# Nanobody mutations against a Solanoideae knottin-like domain

The target is the knottin scorpion toxin-like domain-containing protein from Solanoideae, and the binder is a nanobody. Residues are numbered sequentially along each chain shown.

Target: MEHFFKVIFLLVLISIGYAEAKDCVEWSKTYKGFCRAQKCRDACISEGFTNGYCVSLRRYRRCSCSKPCIFNNYLP

Starting nanobody: EVQLAESGGGLVEPGGSLRLSCAASGRTSSIFYMGWGRQAPGKQRELVATISTGGGTDYVDSVKGRFTISRDNAKNTVYLQMNSLKPEDTAVYYCNALYEVSPTRMIMSWGQGTQVTVSS

Folding the sequences together gives this model.
């Protein structure tokens, strides 16, 4: 009946548009030195990412940059 | 990959405490850190606390002194002890893990979330 296409369209959008709860992350290419949260975020945005996070390693904090993954561009 | 199972959310009065737990399974040897993010209604998700495999911790300024992240390495489980809770801490809290898939590529996975509500 009449609204069948809207229901199928919504189901398809939910299926296609449903991203796994994952971000793609790379080490910042431009950040230098000990990682500071706001400076890391700013550097990552300048590199074309959506956010940046400091990662504490053994004796070091390194800037990592994140963006939403495109569904078909990586293996979990 | 890495699967995450979080628990411990609930309703609490201002000034109260909650403890969140998150267990990781799968390829846990490639994890750089685990932690917690949160998303309040109408706001973007933010990282709250992280703990690396080496034990280093980071917190967002708004929770410093009130929240403590800890890790049980034997169980691949992290905890977030939340003390002195305020209404502005109300959010869905998500466990996360950052893990390596190649020398230059990492994945940040997020759990399903657990609701924390701080209200009189």
């Amino acid at each position: 009946m009449e609204h069948f296409f809207k229901v199928i369209f919504l189901l398809v959008l939910i299926s296609i548009g449903y991203a796994e709860a994952k971000d793609c992350v790379e080490w910042s290419k431009t950040y230098k030195g000990f990682c500071r949260a706001q400076k890391c975020r700013d550097a990552c945005i300048s590199e074309g990412f959506t956010n940046g996070y400091c990662v504490s390693l053994r004796r070091y904090r390194r800037c990592s940059c994140s963006k939403p993954c495109i569904f078909n561009n990586y293996l979990p | 990959e890495v699967q995450l199972a979080e628990s411990g959310g609930g309703l609490v009065e201002p000034g109260g405490s909650l403890r969140l737990s998150c267990a990781a399974s799968g390829r846990t040897s490639s994890i750089f850190y685990m932690g917690w993010g949160r998303q309040a209604p109408g706001k973007q998700r933010e990282l709250v606390a992280t703990i690396s495999t080496g034990g280093g911790t980071d917190y967002v300024d708004s929770v410093k002194g009130r929240f403590t992240i800890s890790r049980d390495n034997a169980k691949n489980t992290v905890y977030l002890q939340m003390n002195s809770l305020k209404p502005e801490d109300t959010a869905v809290y998500y466990c996360n893990a950052l893990y390596e898939v190649s020398p230059t590529r990492m994945i940040m996975s997020w759990g399903q979330g657990t609701q924390v509500t701080v209200s009189s």

All structures and binding effects below come from computer predictions; no experiment has confirmed any of them.

## S109Y

The first mutation, S109Y, sits near the end of CDR3 and is predicted to boost binding. In the starting nanobody, Ser109 makes only slight contact with the target's Ala21 and Lys22. Tyr109 rests firmly against Lys22. A likely reason is size: the broad aromatic ring can cover the long carbon chain of the lysine, which a serine is too small to do. Elsewhere, the backbone of the binder's Pro103 gains a hydrogen bond to the target's Trp27. S109Y is kept, and this mutant becomes the parent.

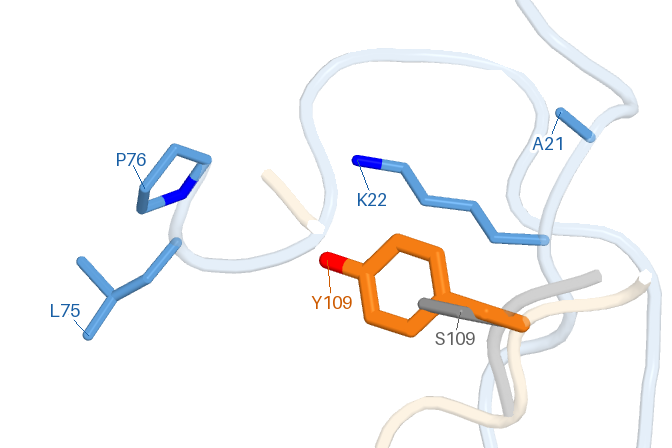
S109Y, with the old side chain in gray, the new one in orange and the target's Ala21, Lys22, Leu75 and Pro76 in blue. Dashes in these pictures mark polar contacts in a single prediction; the text goes by what most predictions agree on, which may be fewer bonds.

## Y59E and Y109E

This mutant pairs Y59E in CDR2 with Y109E in CDR3, and it is predicted to diminish binding. In the parent, Tyr59 lies near the target's Arg61 but touches it only lightly, and Glu59 has no consistent contact at all. Glu109 still rests against Lys22, but no salt bridge forms there, even though the charges are opposite. The hydrogen bond from Pro103 to Trp27 also disappears. Glutamate probably gives up the aromatic surface that tyrosine offers at both positions, though the pair can't tell us which loss matters more. The parent stays as it was.

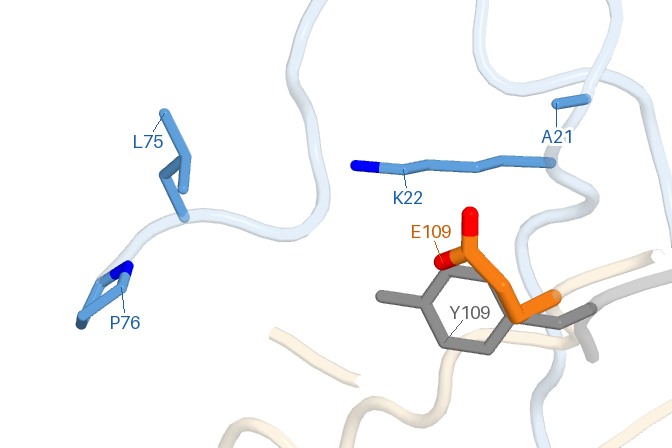
Y109E, shown with the target's Ala21, Lys22, Leu75 and Pro76.

## F32V and G56I

F32V in CDR1 and G56I in CDR2 arrive together, and the mutant is predicted to boost binding. Phe32 already sits against the target's Leu57, and the smaller Val32 keeps that contact. Gly56 has no side chain to offer, while Ile56 reaches Leu57 and Arg58, if only lightly. Around them, the binder's Tyr33 and Ser52 now also sit against Leu57, although Leu98 loses its contacts with Val25 and Val55. The gain may come from gathering more greasy surface around Leu57, but the two mutations can't be credited separately. Both are kept, and this mutant is the new parent.

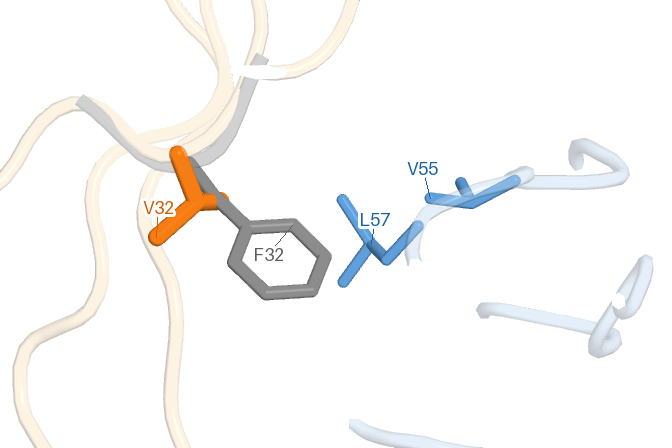
F32V, shown with the target's Val55 and Leu57.

## Y109S

Y109S puts the original serine back in CDR3, this time on the improved parent, and it is predicted to diminish binding. Tyr109 covers Lys22, whereas Ser109 only grazes Ala21 and Lys22. Because this is a single mutation, the drop belongs to position 109 alone. It agrees with the S109Y result and suggests again that the large aromatic side chain is what helps next to this lysine. Some contacts farther away shift too: Val32 and Tyr33 move off Leu57, while Leu98 returns to Val25. The parent keeps Tyr109.

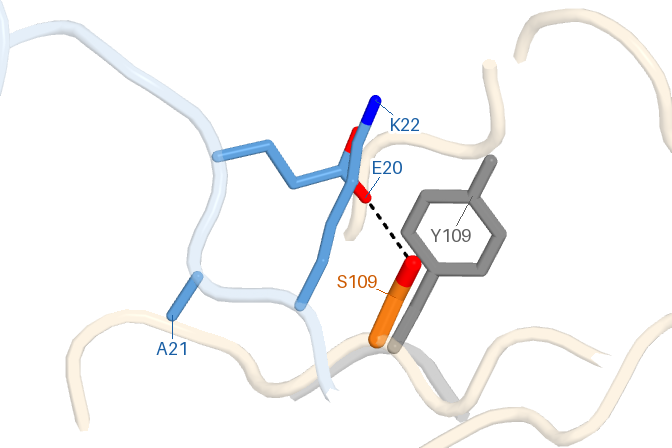
Y109S, shown with the target's Glu20, Ala21 and Lys22.

## T57I and R105L

T57I in CDR2 and R105L in CDR3 together are predicted to leave binding about the same. Position 57 has no consistent contact with the target as threonine or as isoleucine. Arg105 only brushes Val25, and Leu105 only brushes Val25 and Glu26. Trading a charged side chain for a greasy one therefore changes little where the contact is this thin, which fits the flat result, although two small opposing effects could also cancel out. Neither mutation is carried forward.

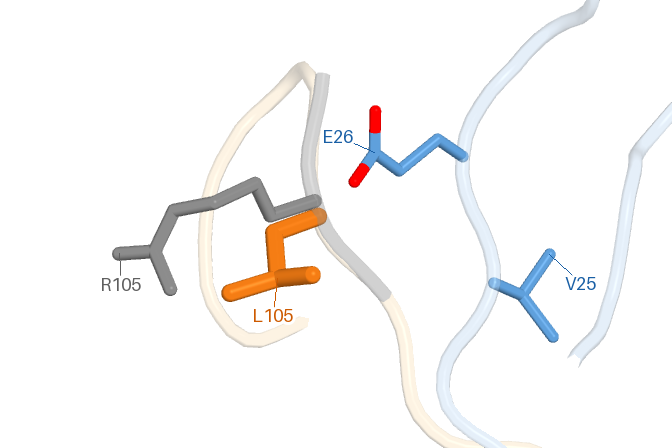
R105L, shown with the target's Val25 and Glu26.

## Y59E and Y109T

Here Y59E in CDR2 returns, now beside Y109T in CDR3, and the mutant is predicted to diminish binding. In this parent the backbone of residue 59 makes a hydrogen bond to the target's Arg61. With Glu59 that bond is gone and nothing consistent replaces it. Thr109 merely grazes Ala21 and Lys22, where Tyr109 had covered the lysine. Threonine is probably too small for this spot, much like serine, but the share owed to Y59E remains open. Val32, Tyr33 and Ser52 also lose their contacts with Leu57. The parent is unchanged.

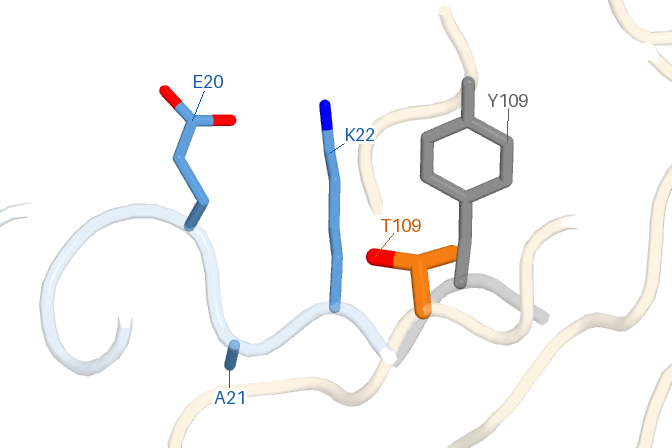
Y109T, shown with the target's Glu20, Ala21 and Lys22.

## D58Q and Y109E

D58Q in CDR2 combined with Y109E in CDR3 is predicted to diminish binding by a large margin. In the parent, Asp58 hydrogen-bonds to the target's Ser56 and forms a salt bridge with Arg61. Gln58 keeps the hydrogen bond, but it is neutral, so the salt bridge is lost. Meanwhile Glu109 does form a salt bridge with Lys22, and that isn't enough to rescue the mutant. The lost charge pair at Arg61 is a plausible main cause, but Tyr109 is missing as well, so the blame can't be divided with certainty. The parent stays.

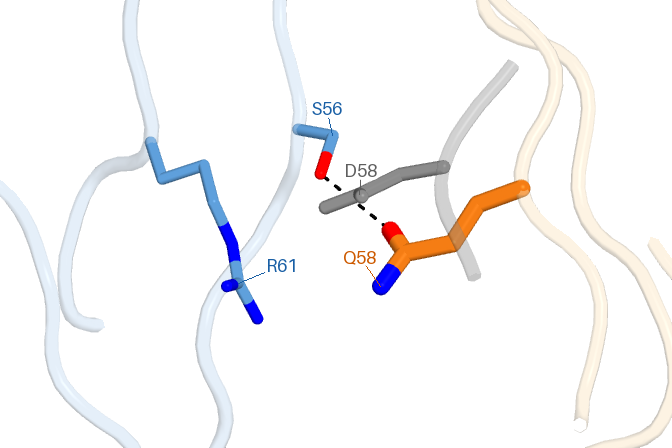
D58Q, shown with the target's Ser56 and Arg61.

## Y33I and Y59K

Y33I in CDR1 and Y59K in CDR2 are predicted, as a pair, to leave binding about the same. Tyr33 touches both Val55 and Leu57 on the target, and Ile33 keeps only Leu57. Lys59 loses the backbone hydrogen bond to Arg61 and just brushes that residue, with one positive charge now near another. Leu98 regains Val25, while Ser52 leaves Leu57. On paper more is lost than gained, so the contacts don't fully explain why the prediction holds steady. Neither mutation is kept.

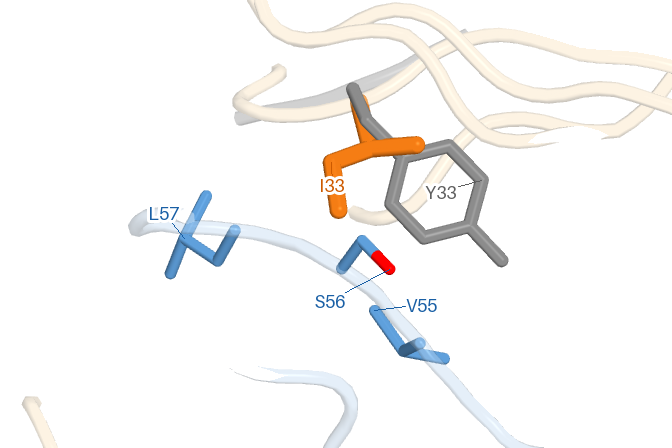
Y33I, shown with the target's Val55, Ser56 and Leu57.

## R105F and M106T

R105F and M106T are neighbors in CDR3, and together they are predicted to diminish binding by a large margin. Met106 lies along the target's Val25, Glu26 and Trp27, while its backbone bonds with that of Val25. Thr106 keeps the backbone pairing but touches only Val25. Phe105 gains contact with Cys24, which doesn't make up the difference. The shorter, more polar threonine probably leaves Trp27 poorly covered, though R105F may contribute to the harm. The parent keeps Arg105 and Met106.

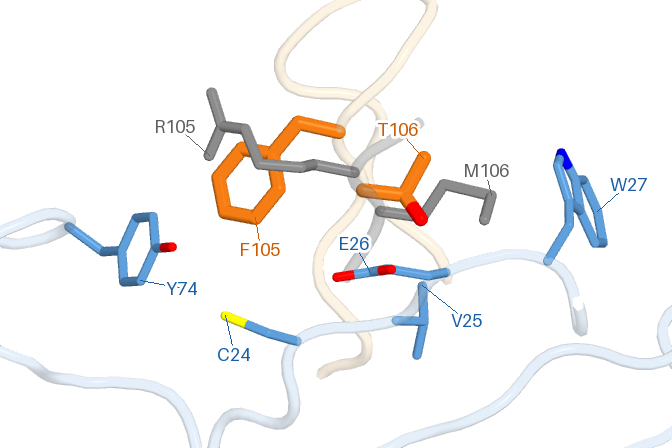
M106T and R105F, shown with the target's Cys24, Val25, Glu26, Trp27 and Tyr74.

## S52I and Y59L

S52I and Y59L both fall in CDR2, and the mutant is predicted to diminish binding. Ser52 sits against Leu57 in the parent, while the larger Ile52 touches Ser56 and Leu57 only lightly. Leu59 retains the backbone hydrogen bond to Arg61, as expected of a bond that doesn't use the side chain. Val32 and Tyr33 both lose Leu57. The bulk of isoleucine may disturb the cluster of residues around that leucine, but Y59L could share the blame. The parent is unchanged.

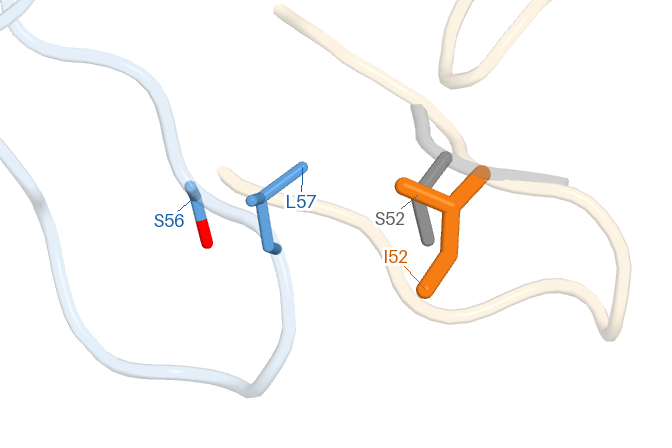
S52I, shown with the target's Ser56 and Leu57.

## Y33D and I107T

Y33D in CDR1 and I107T in CDR3 together are predicted to diminish binding by a large margin. Tyr33 touches Val55 and Leu57, but Asp33 reaches only Leu57. A charged side chain facing a greasy leucine is a poor match, which likely explains part of the drop. At position 107, both isoleucine and threonine rest against Lys22, so the listed contacts show no clear cost there. The pair still can't prove that I107T is harmless. Neither mutation goes forward.

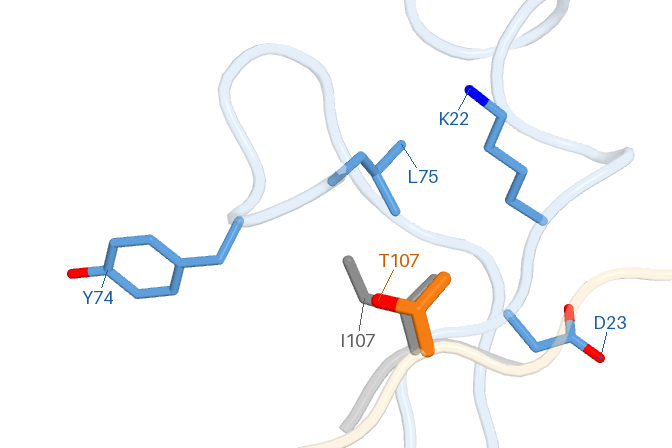
I107T, shown with the target's Lys22, Asp23, Tyr74 and Leu75.

## I56Q and Y109E

I56Q in CDR2 with Y109E in CDR3 is predicted to diminish binding. Curiously, Gln56 makes more contact than the isoleucine it replaces, sitting against Ser56, Leu57 and Arg58, where Ile56 only grazes the last two. Glu109 still lies against Lys22, this time without a salt bridge. Val32 and Tyr33 lose Leu57, and Gln44 loses Arg41. The loss of the aromatic ring at 109 may weigh more than the added reach at 56, but the pair leaves that unsettled. The parent keeps Ile56 and Tyr109.

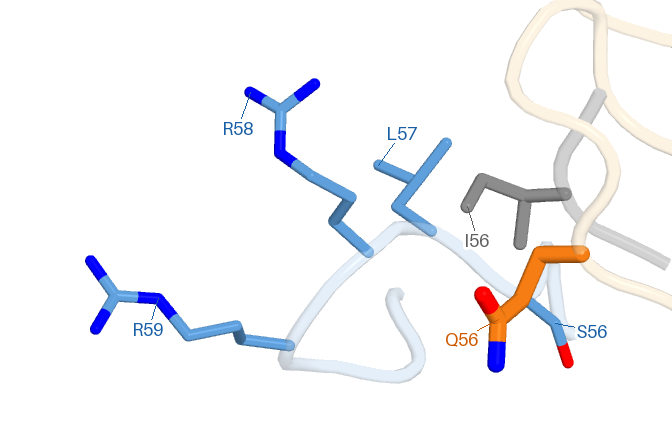
I56Q, shown with the target's Ser56, Leu57, Arg58 and Arg59.

## Y33L and T57I

Y33L in CDR1 joins T57I in CDR2, and this mutant is predicted to boost binding. Leu33 gives up Val55 but keeps Leu57, a greasy side chain against another. Residue 57 still has no consistent contact with the target. Nearby, Ile56 now sits against Ser56, and the binder's Glu100 forms a salt bridge with Arg58, while Met108 loses Tyr53. Leucine probably suits the greasy patch at Leu57 well, yet T57I could also help indirectly, so the credit stays shared. Both mutations are kept, and this mutant becomes the parent.

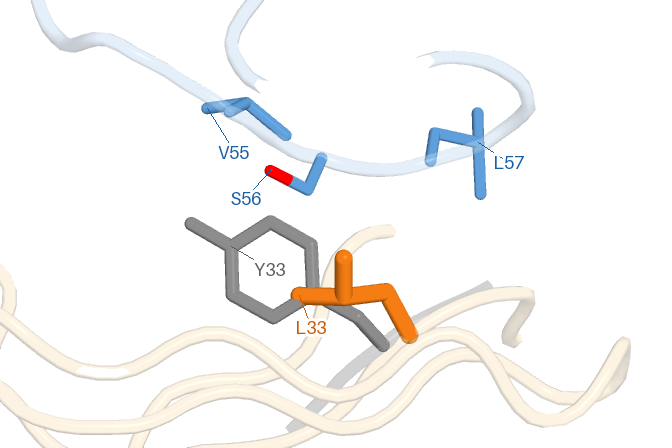
Y33L, shown with the target's Val55, Ser56 and Leu57.

## L98G

L98G, a single mutation in CDR3, is predicted to diminish binding. Leu98 makes only light contact with Val55 and Leu57, and Gly98 makes none. New contacts do appear elsewhere: the backbone of Arg45 bonds to Asn51, and Met108 reaches Val25. Since nothing else is changed, the loss can be assigned to this position. The simplest reading is that even a lightly touching leucine adds useful greasy surface here. The parent keeps Leu98.

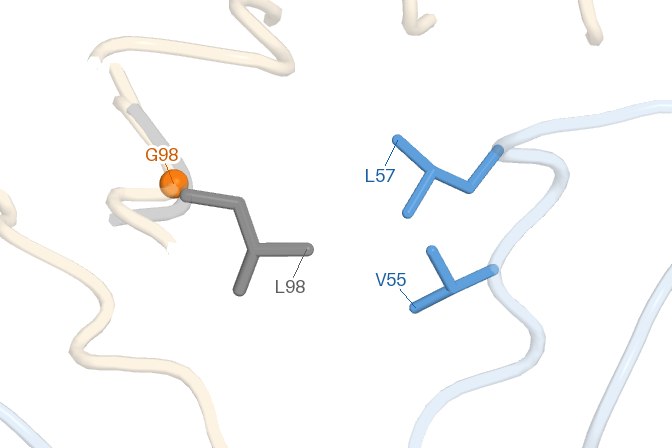
L98G, shown with the target's Val55 and Leu57.

## S52L and D58S

S52L and D58S, both in CDR2, are together predicted to diminish binding by a large margin. Leu52 gains contact with Ser56 while holding on to Leu57. Ser58 still hydrogen-bonds to Ser56 but, having no charge, loses the salt bridge with Arg61. The backbone bond from Tyr59 to Arg61 goes too, and Leu33 leaves Leu57. Losing the negative charge beside Arg61 is again a plausible cause, as with D58Q, though S52L may add to the damage. The parent stays.

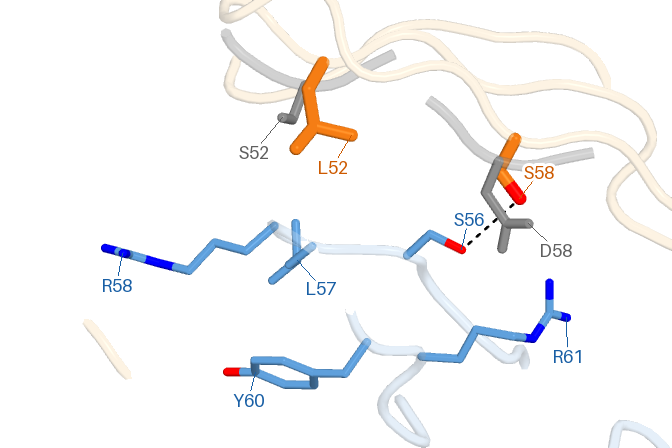
D58S and S52L, shown with the target's Ser56, Leu57, Arg58, Tyr60 and Arg61.

## S52L and Y109L

S52L in CDR2 reappears with Y109L in CDR3, and the mutant is predicted to diminish binding by a large margin. Leu52 again touches both Ser56 and Leu57, but Val32 and Leu33 lose Leu57 and Ile56 loses Ser56. Leu109 does rest against Lys22, so contact alone doesn't reproduce what tyrosine provides. Leucine's lack of an aromatic ring may matter, and a bulky residue 52 may crowd its neighbors, but the two effects can't be separated. Neither mutation is kept.

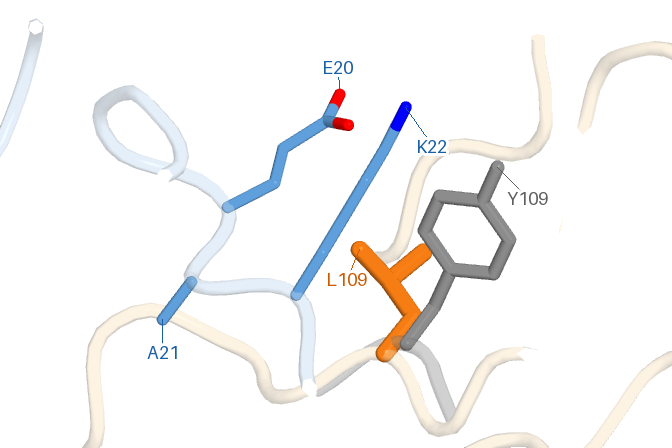
Y109L, shown with the target's Glu20, Ala21 and Lys22.

## L33F and T104R

L33F in CDR1 and T104R in CDR3 are together predicted to diminish binding. Phe33 touches both Val55 and Leu57, one more residue than Leu33 does. Arg104 swaps light contacts for a side-chain hydrogen bond to the backbone of Trp27, but it also places a positive charge near the target's Arg62. The salt bridge between Glu100 and Arg58 is lost as well. Repulsion between like charges may outweigh the new bond, although L33F could also contribute. The parent keeps Leu33 and Thr104.

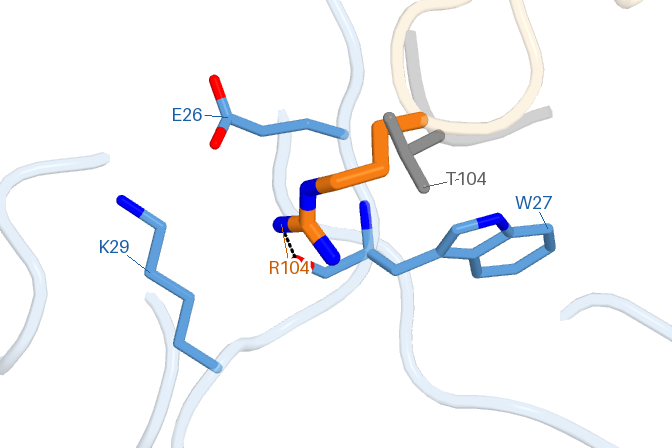
T104R, shown with the target's Glu26, Trp27 and Lys29.

## The best design

The best design is the parent that carries F32V, Y33L, G56I, T57I and S109Y. Compared with the starting nanobody, it is predicted to boost binding by a large margin.

Best design: EVQLAESGGGLVEPGGSLRLSCAASGRTSSIVLMGWGRQAPGKQRELVATISTGGIIDYVDSVKGRFTISRDNAKNTVYLQMNSLKPEDTAVYYCNALYEVSPTRMIMYWGQGTQVTVSS

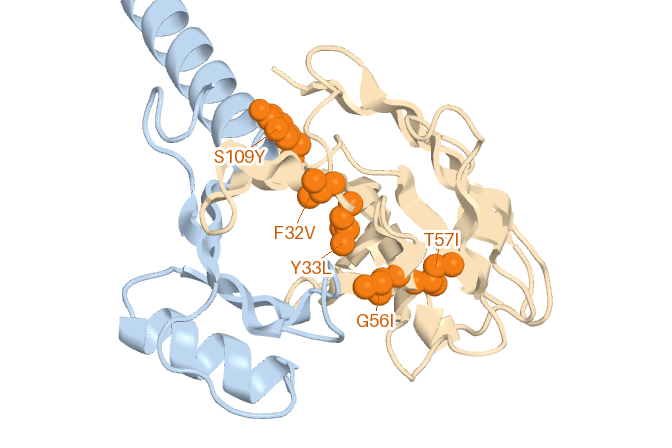
The whole complex, with the target in pale blue, the binder in pale orange and the side chains that differ from the start as orange spheres.

## What this target wants from a binder

The predictions favor a greasy cluster around the target's Leu57. Val32, Leu33 and Ile56 serve it in the best design, and Leu98 deserves to stay, since its removal alone does harm. At position 33, aspartate appears in a much weaker mutant, so a charge there looks unwise. Position 52 seems to prefer its small serine, because every mutant with isoleucine or leucine there fares worse, though always alongside a second mutation.

The target's Arg61 calls for a negative partner. Asp58 supplies it, and both mutants that replace it with a neutral residue fall far behind, again with another mutation present. Extra positive charge near the target's arginines is best avoided.

Beside Lys22, the predictions favor tyrosine at 109. The comparison with serine is clean in both directions, while threonine, glutamate and leucine are tested only in combinations, all of them weaker. Finally, Met106 is worth keeping for its broad contact with Val25, Glu26 and Trp27, and the backbone pairing of CDR3 with the target's Ala21, Asp23 and Val25 should be left undisturbed.